# A nanobody against pancreatic alpha-amylase

Target, pancreatic alpha-amylase from Endopterygota: MIRFRNVCWGTPMVNWWSNGNNKIAFGRGNCGFVAFNNEGQQDMLEVLQTGLPGGVYCDVISGDKVGNACTGKSIQVLADGRASININRDAEDGVIAIHLESRL

Starting nanobody, numbered sequentially along the chain: DVQLVESGGGLVQAGGSLGLSCAASGTDISYNPMGWYRQAPGKQREMVATSIDDRRTLYADSAKGRFTISRDNAKNTVYLQMNSLKPEDTAVYYCNYLDLDGEDGIEMYWGQGTQVTVSS

The predicted pose of the binder on its target:
């Protein structure tokens, strides 16, 4: 469906956050949320607005949603859309990503 | 079928400049993060610059003020202009694409890499 992809795809980034350096995060409409940590000297540990409905989400960079479980990291999004985001300085890709279809 | 092809690498003298490009196929890069990582021999791969969208970029500290990332969505291509190059910039430079709109969710793609060598 071209229309549903265009609503997620091409929507403005929302809830933009940066530490002013190499840590950033943002939502994509109400469809997804991504965070980057490229600071090799410092972990990222932030409470951020994801724009997603409350629930438990599987990070799709570190694993997959399989049945009712995550094979990698899981992230709890609170009812107000906020979540604790943790990306270690030693993380292989330095990225986490969650979206509506990775919700448990 | 997403493919990323880097070009523009080569040998350059310290203080010189070099432009890299990465052409994407099998996807539309509009509105998705795309950028450059590099890996020097014996070192961990590190982000250099990422074009988050048409307006926002992220630069590593080592690249700020010297490197500029840009994108041309009509050509489905991202560019890295590297100025004031130093020997420590010597690395294989990899194009990276984060597809936020994939049918199977979010996927990360990498190019084959292009060698940049900066001689002193």
């Amino acid at each position: 469906m071209i229309r549903f992809r265009n609503v997620c795809w091409g929507t403005p980034m929302v809830n933009w956050w940066s530490n002013g350096n190499n840590k950033i995060a943002f939502g994509r409409g109400n469809c997804g949320f991504v965070a980057f940590n490229n600071e090799g000297q410092q972990d990222m540990l932030e409470v951020l607005q994801t724009g997603l409905p409350g629930g438990v989400y599987c990070d799709v960079i570190s694993g997959d949603k399989v049945g009712n479980a995550c094979t990698g990291k899981s992230i709890q999004v609170l009812a107000d859309g906020r979540a604790s985001i943790n990306i270690n300085r030693d993380a292989e890709d330095g990225v986490i990503a969650i979206h509506l279809e990775s919700r448990l | 079928d997403v493919q990323l092809v880097e070009s523009g690498g080569g040998l350059v003298q310290a203080g010189g400049s070099l432009g890299l490009s990465c052409a994407a196929s099998g996807t539309d890069i509009s509105y998705n993060p795309m950028g450059w990582y590099r890996q020097a021999p014996g070192k961990q791969r590190e982000m250099v610059a990422t074009s988050i969208d048409d307006r926002r970029t992220l630069y590593a500290d080592s690249a700020k003020g010297r490197f500029t990332i840009s994108r041309d969505n009509a050509k489905n291509t991202v560019y890295l202009q590297m100025n004031s190059l130093k020997p420590e910039d010597t690395a294989v430079y990899y194009c990276n694409y984060l597809d936020l709109d994939g049918e199977d969710g979010i996927e990360m793609y990498w190019g084959q890499g292009t060698q940049v060598t900066v001689s002193s």

All structures and binding outcomes here are computed predictions, not measurements.

## The three binding loops

Say we put I52->H in CDR2 and I106->D in CDR3. Gain, loss, or no real change in binding?

Prediction: Loss. Both edits replace a hydrophobic side chain with a polar one, but neither this candidate nor the starting design docks convincingly, so contacts offer no explanation. The starting design stays as the incumbent.

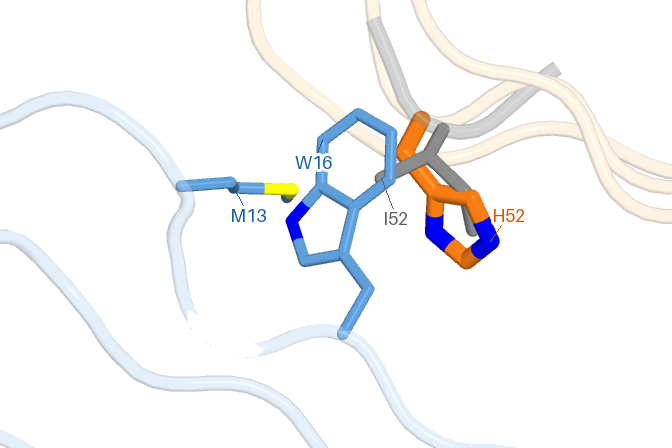
I52->H near target M13 and W16, with the old side chain gray, the new one orange and target residues blue, as in every close-up. Dashes in these pictures mark polar contacts in a single prediction; the description keeps to bonds found in a majority of the models.

Would Y31->A in CDR1 and L58->Y in CDR2 help or hurt the interaction?

Prediction: Hurt. One binder loop loses an aromatic ring and another gains one. Without a reliable binding geometry, the cause is unclear.

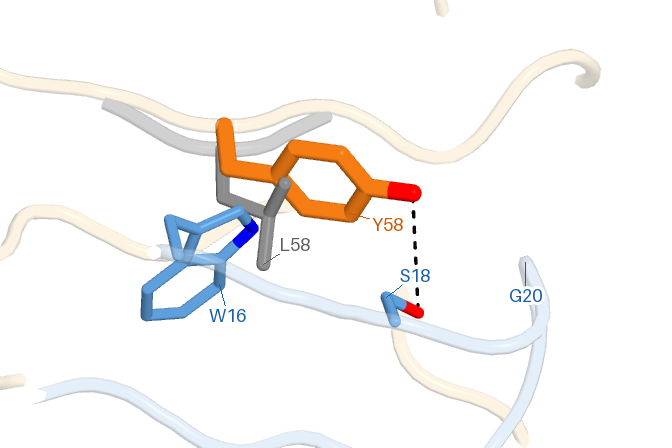
L58->Y near target W16, S18 and G20.

Is binding better after L98->I and I106->V, both in CDR3, or not?

Prediction: Not better; about unchanged. These conservative edits keep both positions hydrophobic and leave the docking uncertain. Neither is kept.

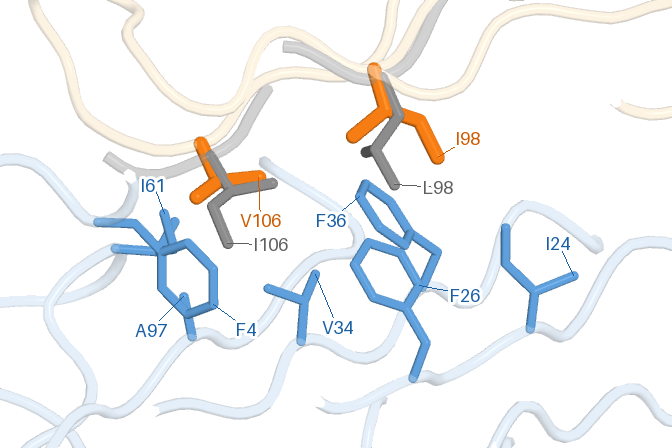
L98->I and I106->V with target F26, V34, F36, I61 and A97.

Do Y31->M and I52->R make this binder stickier to the target?

Prediction: No, less sticky. CDR1 trades a ring for a flexible chain and CDR2 gains a positive charge, but there are no dependable contacts to interpret.

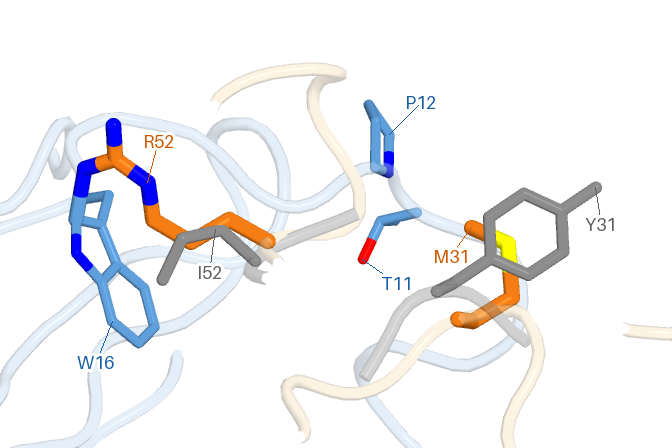
Y31->M and I52->R with target T11, P12 and W16.

Say we engineer P33->L into CDR1. Gain, loss, or no real change?

Prediction: Loss. Proline restricts the backbone, so leucine may loosen the loop. That is only a guess, since the binder's placement remains unresolved.

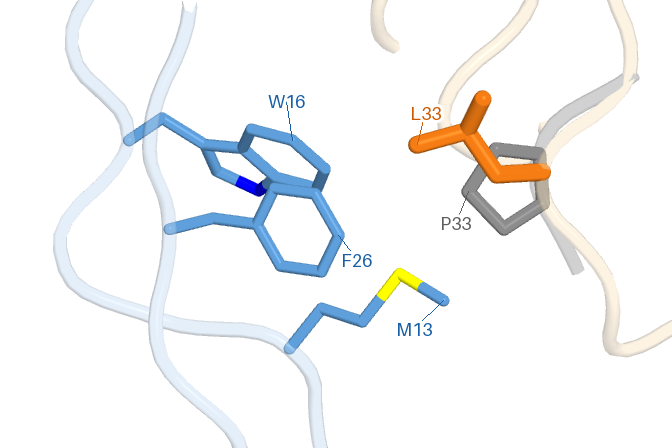
P33->L near target M13, W16 and F26.

Would Y59->I in CDR2 and L98->V in CDR3 help or hurt?

Prediction: Hurt. Both side chains become smaller and branch close to the backbone. No trustworthy complex shows which edit matters.

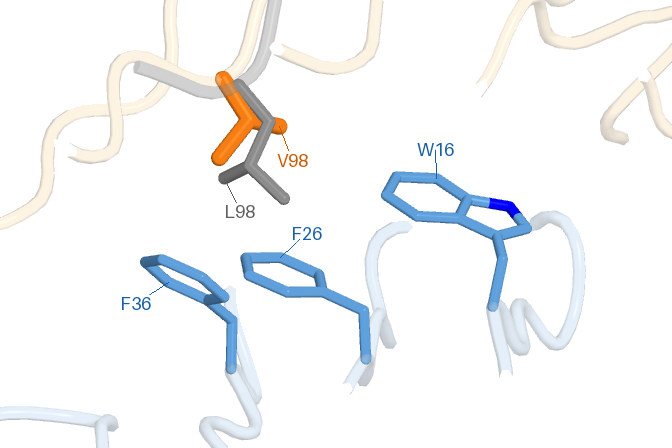
L98->V near target W16, F26 and F36.

Is binding better after pairing L58->Y with I106->V, or not?

Prediction: Not. It's worse, and the docking is still unsettled. Both candidates carrying L58->Y fall behind, though neither tests it alone. The starting design remains the incumbent.

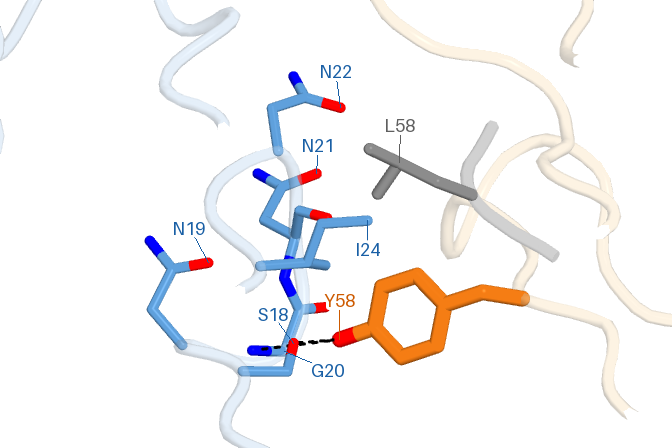
L58->Y beside target S18 through N22, and I24.

## The CDR3 side of the interface

Do D101->V and M108->R, both in CDR3, make the binder stickier?

Prediction: Yes, far stickier. A well-defined complex appears. Binder V101 rests against target C8, W9 and R28, where a small hydrophobic group plausibly fits better than a carboxylate. Binder R108 lies against target I61 and forms a salt bridge with target D93. The edits arrive together and share the credit, and this candidate becomes the incumbent.

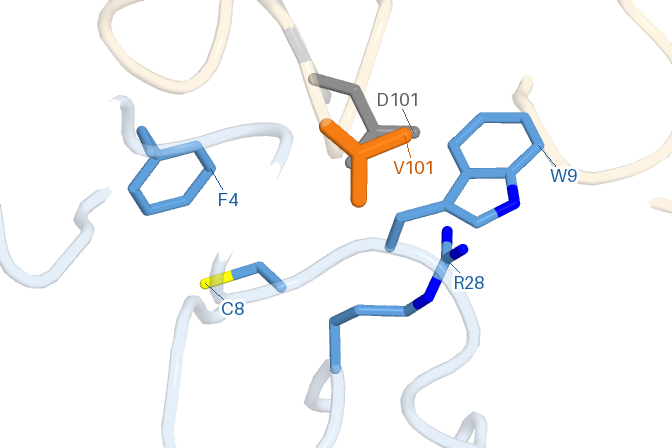
D101->V with target F4, C8, W9 and R28.

Say we add L98->D and I106->L in CDR3. Gain, loss, or no real change?

Prediction: A large loss. In the incumbent, binder L98 grazes target V34, F36 and I61. Binder I106 sits against target V60, A97 and H99, with a backbone hydrogen bond to H99. The candidate no longer docks reliably. A charge beside that greasy patch is a likely cause, though the reshaped side chain at 106 may contribute.

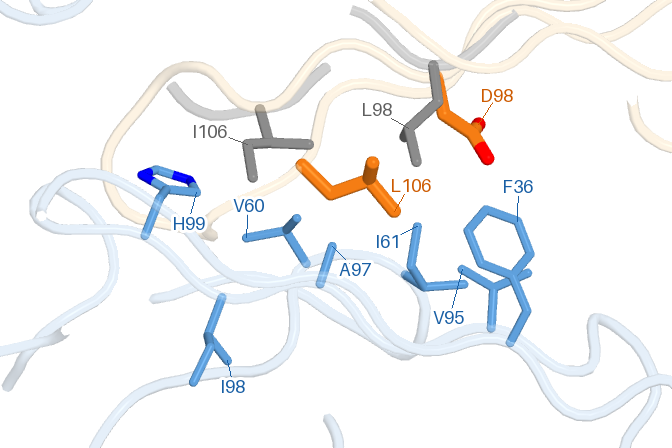
L98->D and I106->L with target F36, V60, I61, A97 and H99.

Would R108->F help or hurt the interaction?

Prediction: Hurt, badly. The binder's arginine offers both a hydrocarbon stretch for target I61 and a charge for target D93. Phenylalanine cannot make that salt bridge, and the well-defined complex disappears. This lone edit shows that the choice at 108 matters, probably through charge, although the ring may also fit poorly.

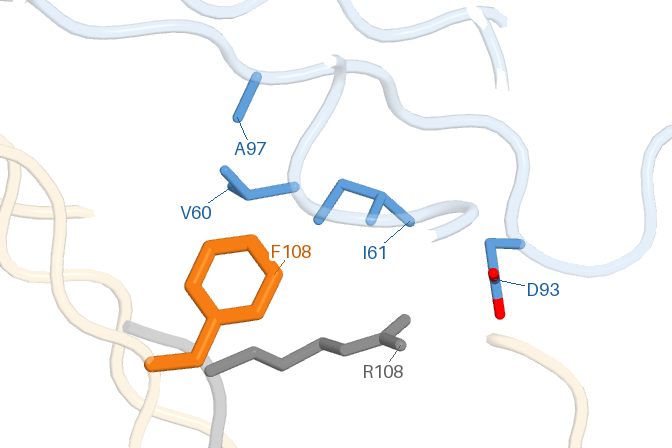
R108->F near target V60, I61, D93 and A97.

## CDR1, CDR2 and their CDR3 neighbors

Is binding better after Y31->W in CDR1 and Y59->Q in CDR2, or not?

Prediction: Better, yes. Binder position 31 only brushes target R28 with either ring. Binder Q59 keeps the backbone hydrogen bond to target N22 but lacks the one to N38, while the binder's framework M47 gains contact with target G94. These small shifts do not clearly explain the gain. Both edits pass into the new incumbent.

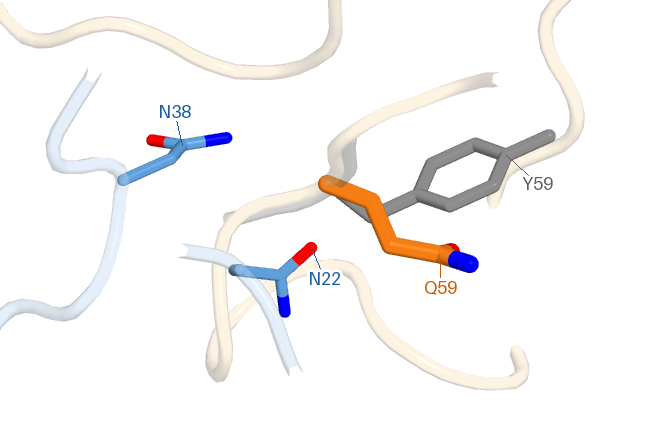
Y59->Q beside target N22 and N38.

Do R56->F in CDR2 and R108->M in CDR3 make the binder stickier?

Prediction: No, far less sticky. Binder F56 keeps the arginine's contact with target W16 and adds I24. Binder M108 still touches target I61 but loses the salt bridge to D93. Elsewhere, binder M47 parts from target G94, and binder I52 from target I24. The missing salt bridge is the likeliest cause, given R108->F, but the edit at 56 cannot be cleared.

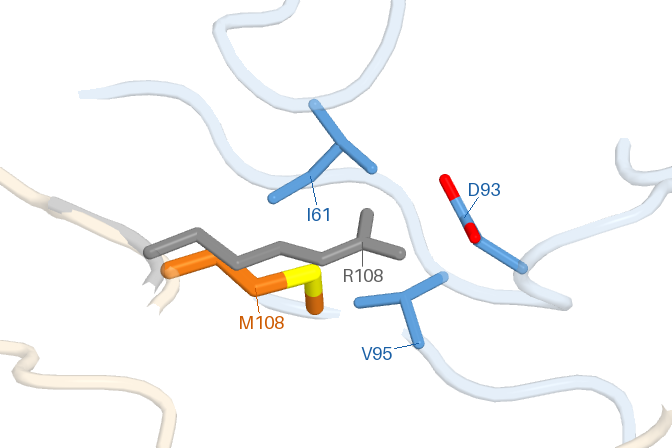
R108->M near target I61, D93 and V95.

Say we introduce I52->V in CDR2 and D99->E in CDR3. Gain, loss, or no real change?

Prediction: A large loss. Binder I52 spans target I24, F26 and F36, whereas the shorter valine misses F36. Binder D99 has only a glancing contact with target R5, and glutamate holds none consistently. Underfilling the hydrophobic patch seems a reasonable explanation, though the two edits are not separated.

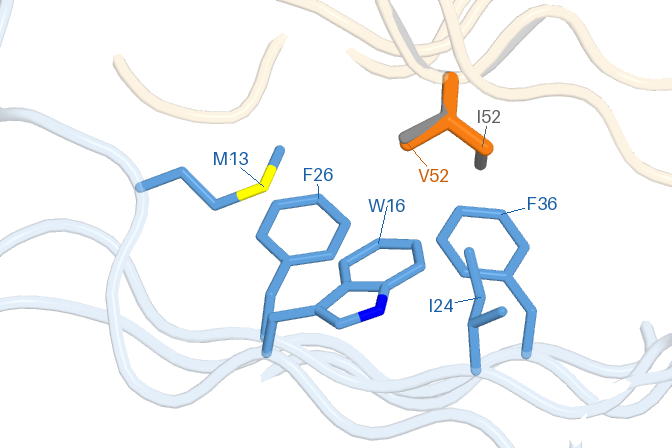
I52->V with target M13, W16, I24, F26 and F36.

Would W31->G in CDR1 help or hurt?

Prediction: Help. Binder position 31 just skims target R28 both before and after, so contacts do not account for the gain. The ring is evidently dispensable here, and glycine may let the loop settle more comfortably. This candidate is now the incumbent.

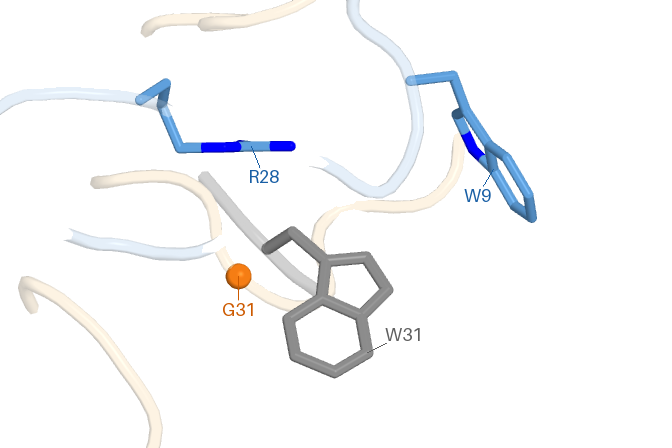
W31->G near target W9 and R28.

Is binding better after T50->R and Q59->E, both in CDR2, or not?

Prediction: Not. It's far worse. Binder T50 hardly reaches target F36, while R50 presses against it and hydrogen-bonds to target N38 and the backbone of D93. However, binder Q59, which in this incumbent makes backbone hydrogen bonds to both target N22 and N38, loses them on becoming glutamate.

The framework suffers too. Binder Q44 loses its hydrogen bond to the target's D90 backbone, and binder R45 loses its packing against target E92 and its salt bridge to D93. The new arginine may displace more useful contacts than it makes, or the glutamate may sit badly near this acidic loop.

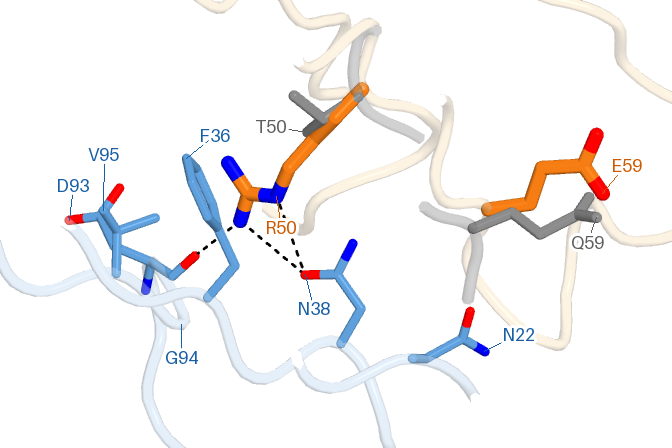
T50->R and Q59->E with target N22, F36, N38 and D93.

Do L98->M and L100->E, both in CDR3, make the binder stickier?

Prediction: No, far less sticky. In the incumbent, binder L98 lightly touches target V34, F36, I61 and V95, and binder L100 nestles against target F26, R28 and V34. The candidate has no dependable docking. Glutamate could in principle pair with target R28, but burying it against F26 and V34 probably costs more. The methionine's share is unknown.

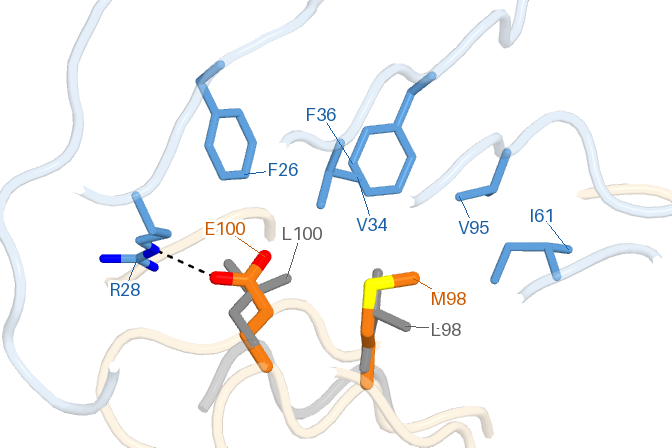
L98->M and L100->E with target F26, R28, V34, F36, I61 and V95.

## The interface as a whole

The best design carries Y31->G, Y59->Q, D101->V and M108->R. It is predicted to bind far better than the starting design, with a confidently modelled interface.

Final nanobody: DVQLVESGGGLVQAGGSLGLSCAASGTDISGNPMGWYRQAPGKQREMVATSIDDRRTLQADSAKGRFTISRDNAKNTVYLQMNSLKPEDTAVYYCNYLDLVGEDGIERYWGQGTQVTVSS

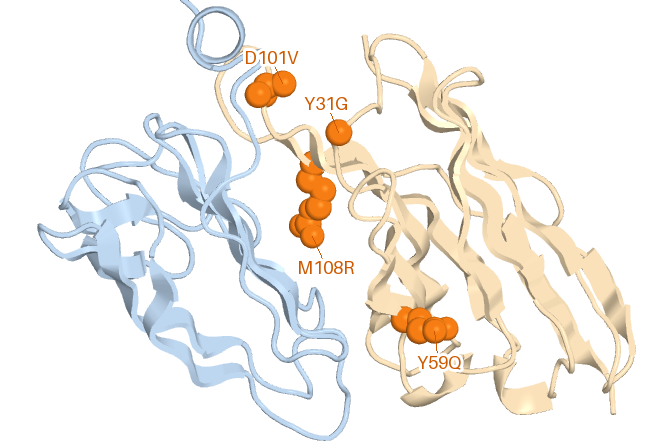
The final complex, with the target pale blue, the binder pale orange and the side chains that differ from the start as orange spheres.

What does this target want from a binder?

The predictions favor hydrophobic cover for the target's strands. Binder I52 covers target I24, F26 and F36, helped by binder P33 and L58. Binder L100 covers target F26 and V34, and binder I106 covers target A97 and H99. At binder 101, a small hydrophobic side chain suits target C8 and W9.

Around the target's acidic loop, they favor well-placed positive charge. Binder R108, the best-supported single choice, pairs with target D93, while framework R45 pairs with target E92 and D93. At the rim, binder E103 pairs with target R3, and backbone hydrogen bonds tie binder Q59 to target N22 and N38. Binder 31 does better as glycine than as tryptophan.

The predictions argue against replacing the arginine at binder 108 with a hydrophobic residue. With less certainty, because the edits come in pairs, they also argue against acidic side chains at binder 59, 98 or 100, a shorter one at 52, and an arginine at 50.